# Substitutions in a Minibinder Directed at a Bacterial DUF86 Protein

The target is a bacterial DUF86 domain-containing protein.

Target sequence: MRRDDSYLLDILLAARQALKFMDGISREEFEEDDRLQNAVMRPLEIIGEASARLSSAFRKSHPEISWNEMIGMRNRLIHEYFRVNVSAVWDTIQDDIPILIRLVEPLVPKEDEI

Starting binder sequence: SFEDLSPEEKREYRVALQAKLLKALKAFRKKYGEEGVRILQALGDAPSLEEMLAEIERMYKNGELTDEMFRLLIEIWQIAVAIMQ

The predicted pose of the binder on its target:
């Protein structure tokens, strides 16, 4: 497995984990749940870090994915928490993460190298 | 030191700092109520962490912050800077 393949797998698994945290949760429930708000920080950090570690060549060959947005996610979350704008965190998870999964999933190697 | 940490250890450290930041922000809002919320919203509107610090210092110079508020906001800002390293 190439190094980019490992980072792509990290992105996919973290994106799925972020959605799993939100399963059955309304926007209002998320906005009142400090524990859940903290919990989603880890998968979002993983997405940003793994995106930054992907080779430049790989990122350039897949411009359909907003790599700079994924890499900058940590800074945006910090500013939104200051603003008491956890709705923006909700929007990222609900609107952007499913798209990221759809675009990254076909790029992750299957377990066929056994 | 931080630079000696593995990539995994650095990630765990940043995640812990993010949790610490969120907790500190909520404690500040709880302690200072609507005034605390307005202060933090102004800081969140700053386009960078450098400009956020400048806004904290401006508010303090203008008498808009108590000594305690200023100290707490500087500590909060330091956590945010550490996350971005």
């Amino acid at each position: 497995m190439r190094r980019d393949d490992s980072y792509l797998l990290d992105i996919l698994l973290a994106a799925r984990q972020a959605l799993k945290f939100m399963d059955g949760i309304s926007r209002e429930e998320f906005e009142e749940d400090d524990r859940l708000q903290n919990a989603v920080m880890r998968p979002l950090e993983i997405i940003g870090e793994a995106s930054a570690r992907l080779s430049s060549a790989f990122r350039k060959s897949h411009p359909e994915i907003s790599w700079n947005e994924m890499i900058g996610m940590r800074n945006r979350l910090i500013h939104e928490y200051f603003r008491v704008n956890v709705s923006a965190v909700w929007d990222t998870i609900q609107d952007d993460i499913p798209i990221l999964i759809r675009l990254v999933e076909p790029l992750v190697p299957k377990e066929d190298e056994i | 030191s931080f630079e000696d940490l593995s990539p995994e250890e650095k990630r765990e450290y940043r995640v812990a700092l993010q949790a610490k930041l969120l907790k500190a922000l909520k404690a500040f809002r709880k302690k200072y109520g609507e005034e605390g919320v307005r202060i933090l919203q102004a800081l969140g509107d700053a386009p960078s962490l450098e400009e956020m610090l400048a806004e904290i210092e401006r508010m303090y110079k203008n008498g808009e912050l108590t000594d305690e508020m200023f100290r707490l906001l500087i500590e909060i800002w330091q956590i945010a800077v550490a996350i971005m390293q």

All structures and binding outcomes described here are computational predictions, and none has been measured experimentally.

## 1. L to T at position 40

Substituting L to T at binder position 40 greatly increases predicted affinity. The original leucine, in helix 2, rests against target F82. Threonine keeps this contact and adds a hydrogen bond to the F82 backbone, which plausibly anchors the helix. Elsewhere, binder V15 and L22 gain contact with target M41, while packing is lost between L22 and target N38 and between binder K26 and target D34. This candidate becomes the working design.

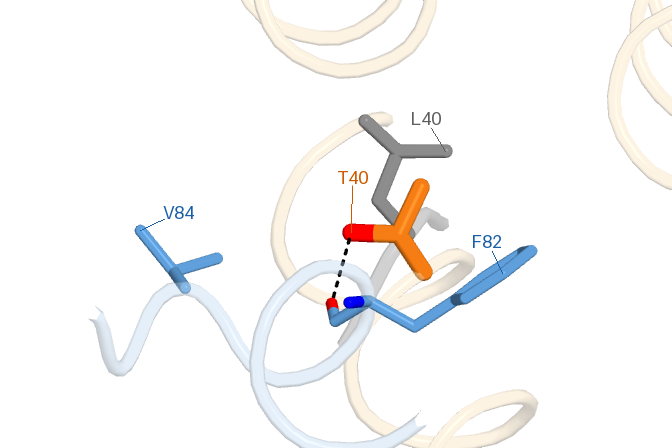
L to T at position 40 beside target F82 and V84, with the old side chain in gray, the new one in orange and target residues in blue. In every panel, a dashed line is a polar contact in that particular model; the text follows the consensus of the predictions, so the two can differ.

## 2. I to V at position 76

Compared with the working design, I to V at position 76 produces looser predicted binding. Both side chains reach target F82 from helix 4, although binder L22 loses contact with target M41. The local contacts do not explain the decline, and the substitution is set aside.

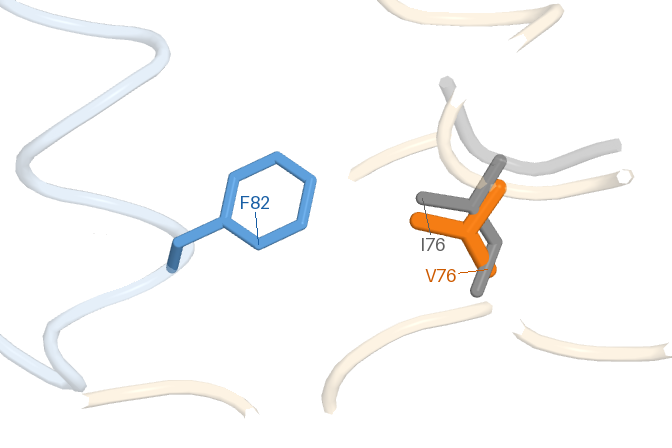
I to V at position 76, shown with target F82.

## 3. T to F at position 40

T to F at position 40 is expected to make the binder far inferior to the working design. The candidate cannot be placed reliably on the target. Phenylalanine lacks the hydroxyl that lets threonine bond to the backbone of target F82, and its ring may also crowd the site. Threonine stays.

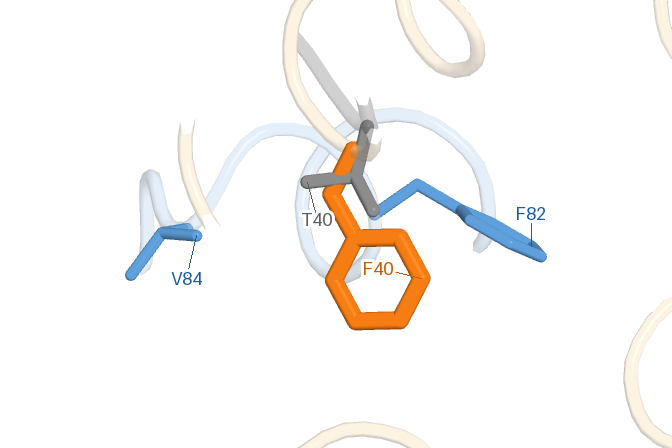
T to F at position 40, shown with target F82 and V84.

## 4. M to D at position 84

With M to D at position 84, the modelled grip on the target loosens sharply. Methionine in helix 4 lies against target R74, N75 and I78, whereas aspartate only grazes R74 and N75. Binder V15 also parts from target M41. A short, charged side chain apparently cannot replace methionine's nonpolar reach, even near an arginine, so M84 is retained.

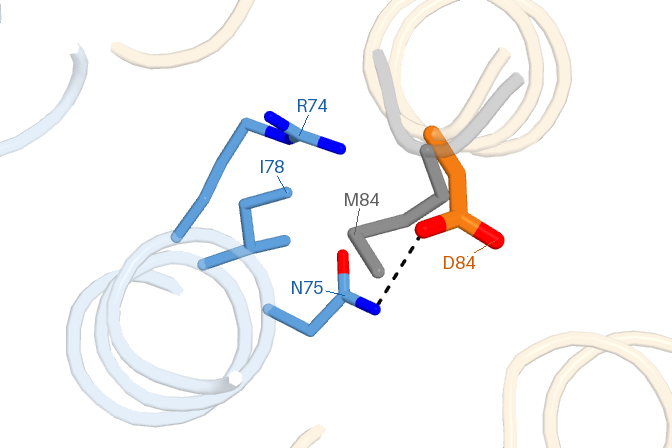
M to D at position 84, shown with target R74, N75 and I78.

## 5. K to Q at position 26

Predicted affinity falls steeply with K to Q at position 26. The lysine, in helix 1, forms a salt bridge with target D34 and a hydrogen bond to target Q37. Neutral glutamine merely brushes D34, and binder V15 and L22 both lose target M41. The positive charge probably secures this part of the helix, and lysine is kept.

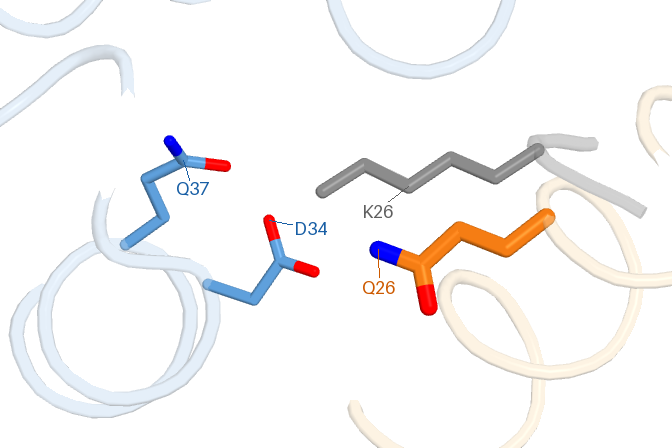
K to Q at position 26, shown with target D34 and Q37.

## 6. K to H at position 26

K to H at position 26 produces much looser computed binding than the working design. No dependable bound arrangement emerges. Histidine is shorter than lysine and mostly uncharged at neutral pH, so it likely cannot sustain the links to target D34 and Q37. The candidate is discarded.

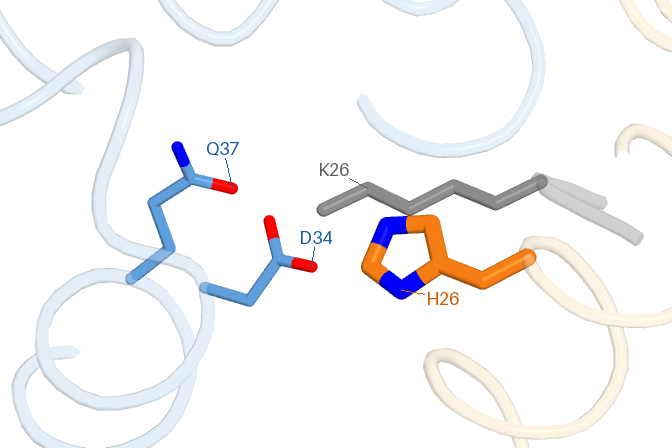
K to H at position 26, shown with target D34 and Q37.

## 7. R to K at position 29

R to K at position 29 is predicted to make the binder far superior to the working design. Both residues, in helix 1, donate a hydrogen bond to the backbone of target Y81 and lean on target V84. The visible gain lies nearby, where binder L22 now meets target V86. The slimmer lysine may let the helix settle more snugly, though this hardly accounts for so large an effect. K29 joins T40 in the working design.

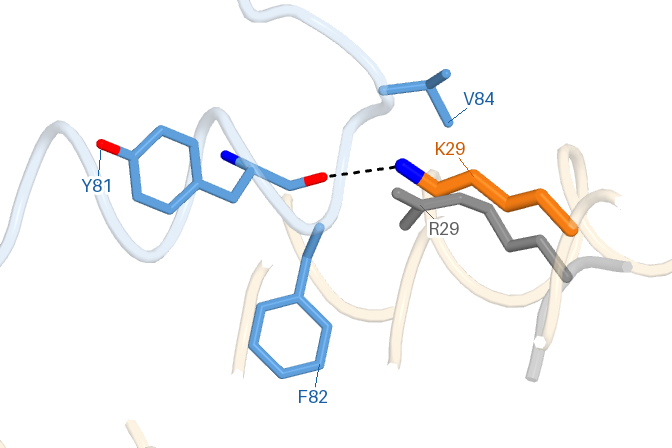
R to K at position 29, shown with target Y81, F82 and V84.

## 8. M to Q at position 84

The predicted grip loosens greatly with M to Q at position 84, and the candidate's placement becomes uncertain. Glutamine approaches methionine in length, but its polar amide presumably suits the surface formed by target R74, N75 and I78 less well. Together with the aspartate result, this suggests that nonpolar character matters here. Methionine remains.

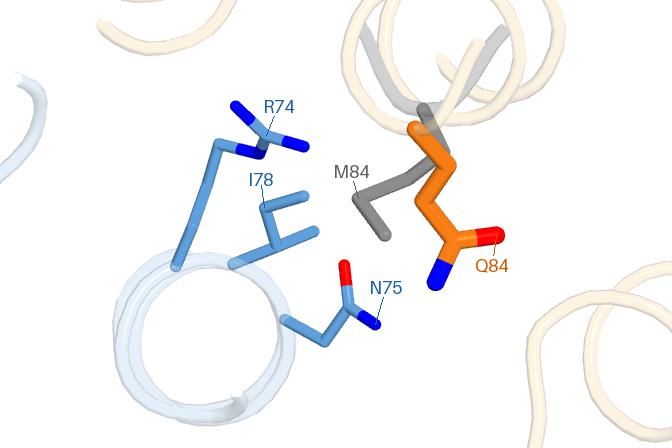
M to Q at position 84, shown with target R74, N75 and I78.

## 9. I to A at position 76

Computed affinity increases with I to A at position 76. Alanine still touches target F82, but the surrounding contacts shift. Binder Q18 and L21 now lie against target Y81, and Q18 also forms a hydrogen bond to it. In exchange, binder R11, L25 and T40 lose packing against target E45, Y81 and F82, respectively.

Since valine is unfavorable here, smaller is not simply better; the benefit may come from this particular rearrangement around Y81. A76 is carried forward with T40 and K29.

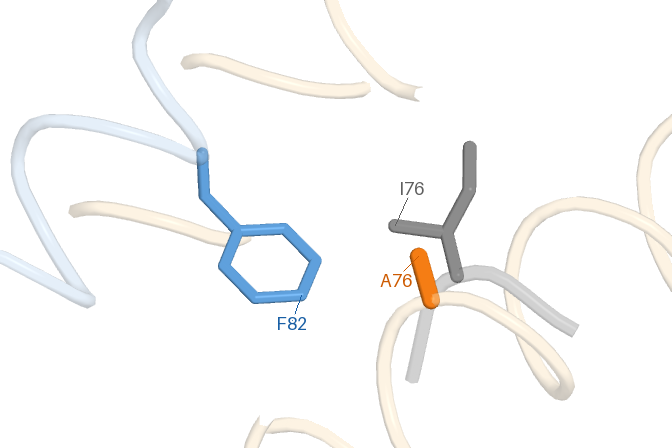
I to A at position 76, shown with target F82.

## 10. S to E at position 48

S to E at position 48 produces predicted binding roughly equivalent to that of the working design. This loop residue only skims target H79, whether as serine or glutamate, so the added charge probably has little to act on. Serine is left in place.

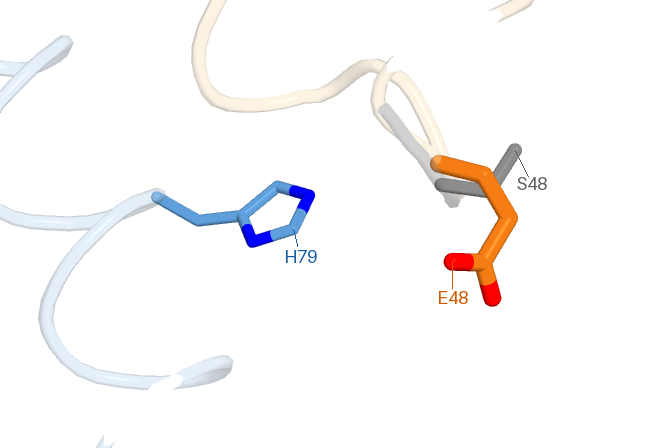
S to E at position 48, shown with target H79.

## 11. K to I at position 29

K to I at position 29 is expected to leave the binder far inferior to the working design. At this stage the lysine contacts target V84 without its earlier backbone hydrogen bond, and isoleucine also contacts V84. The losses appear elsewhere: binder Q18 gives up its hydrogen bond to target Y81, and binder A80 separates from target F82. The rigid, branched side chain may alter how the binder sits. Lysine is retained.

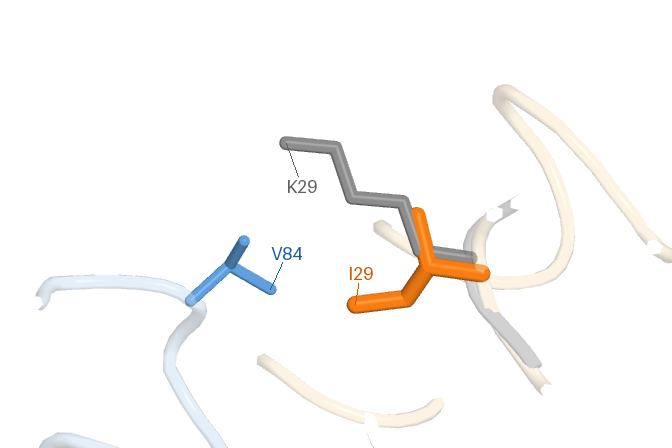
K to I at position 29, shown with target V84.

## 12. R to Q at position 14

With R to Q at position 14, the modelled grip slackens drastically. The arginine, in helix 1, sits close to the similarly charged target R74, so removing its charge might seem helpful. Yet the glutamine candidate has no well-defined bound position, a result the contacts do not explain. Attraction to nearby target E45 and E49 could outweigh the repulsion, but this is conjecture. Arginine stays.

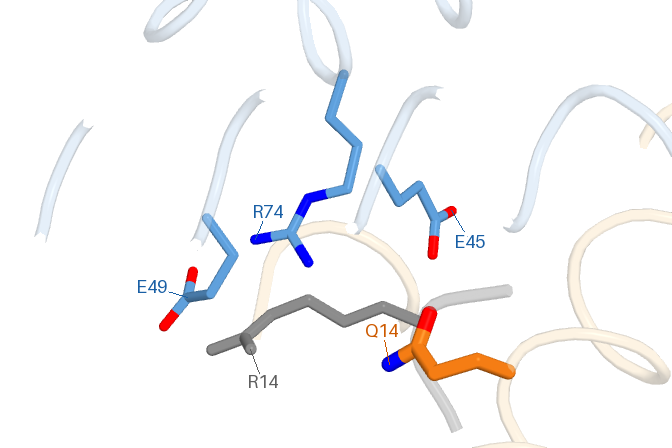
R to Q at position 14, shown with target E45, E49 and R74.

## 13. L to R at position 22

Predicted affinity drops sharply with L to R at position 22. Leucine in helix 1 nestles among target M41, Y81 and V86. Arginine keeps Y81 but turns to polar target residues, forming a salt bridge with D34 and hydrogen bonds to Q37 and N38.

Binder R14 gains a salt bridge with target E49, and binder L25 and K29 regain their links to Y81. However, binder V15 loses target M41 and E45, and K29 loses target V84. The new polar bonds apparently cannot repay the lost hydrophobic packing, and leucine is kept.

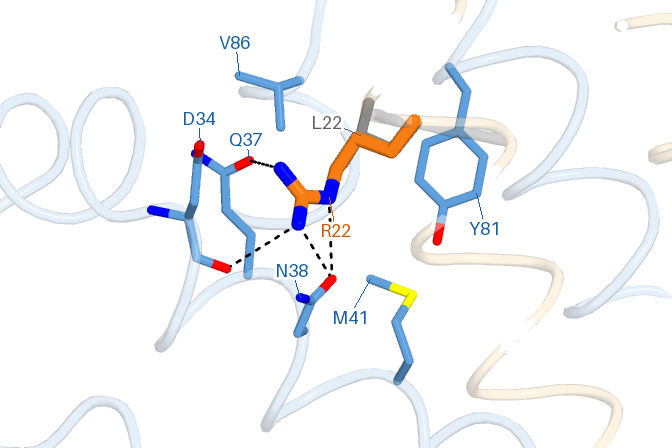
L to R at position 22, shown with target D34, Q37, N38, M41, Y81 and V86.

## 14. A to Q at position 46

A to Q at position 46 gives about the same computed binding as the working design. Either loop residue forms a hydrogen bond to target H79 through its own backbone, which likely explains why the side chain matters little. The working design keeps alanine.

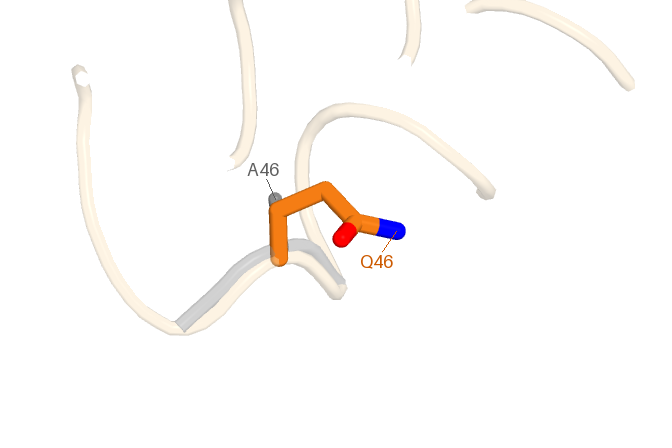
A to Q at position 46, with no target residue near enough to be drawn.

## 15. Q to K at position 18

Q to K at position 18 is predicted to make the binder much poorer than the working design. Glutamine in helix 1 fits against target M41 and Y81 while forming hydrogen bonds to target E45 and Y81. With lysine, no trustworthy complex is obtained. Although lysine could in principle pair with E45, it cannot both donate and accept hydrogen bonds as an amide does, and its charge may be costly to bury. Glutamine remains.

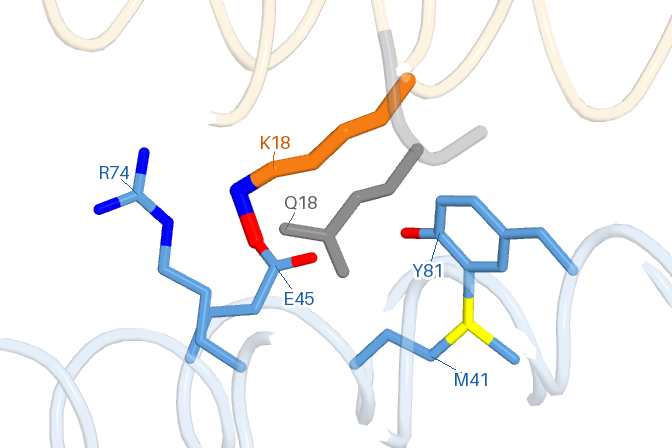
Q to K at position 18, shown with target M41, E45, R74 and Y81.

## 16. L to E at position 21

The expected grip weakens greatly with L to E at position 21. Leucine in helix 1 covers a hydrophobic patch made of target I78, Y81 and F82, whereas the glutamate candidate finds no convincing placement. Burying a carboxylate there would probably strip away its water without offering a compensating charge. The substitution is not adopted.

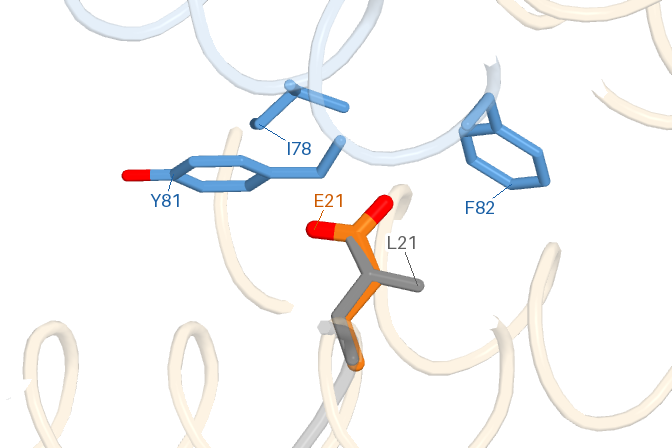
L to E at position 21, overlaid on the earlier design's pose and shown with target I78, Y81 and F82.

## The final design and what the target favors

The best design overall combines L to T at position 40, R to K at position 29 and I to A at position 76. It is predicted to bind far better than the starting design, and its interface is modelled with confidence.

Final binder sequence: SFEDLSPEEKREYRVALQAKLLKALKAFKKKYGEEGVRITQALGDAPSLEEMLAEIERMYKNGELTDEMFRLLIEAWQIAVAIMQ

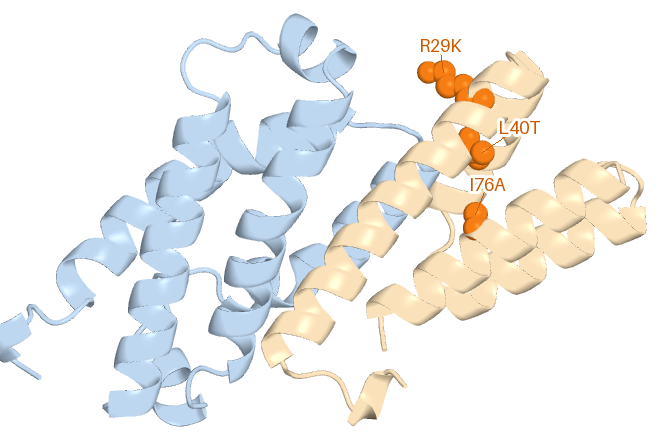
The final complex, with the target in pale blue, the binder in pale orange and the side chains that differ from the start as orange spheres.

The predictions favor nonpolar side chains over the target's hydrophobic surface: binder L21 against I78, Y81 and F82, binder L22 against M41, Y81 and V86, and binder M84 beside I78. Around these, they favor well-matched polar groups. Threonine at position 40 bonds to the target F82 backbone, glutamine at 18 engages target E45 and Y81, and lysine at 26 pairs with target D34.

Lysine at binder position 29, arginine at 14 and alanine at 76 are also preferred among the residues tried, for reasons the contacts reveal less clearly. Loop positions 46 and 48 tolerate the substitutions tested.

The predictions argue against polar or charged residues at binder positions 21, 22 and 84, a bulky ring at 40, lysine at 18, and loss of the basic side chain at 14, 26 or 29. They also disfavor gaining salt bridges and hydrogen bonds at the expense of hydrophobic packing.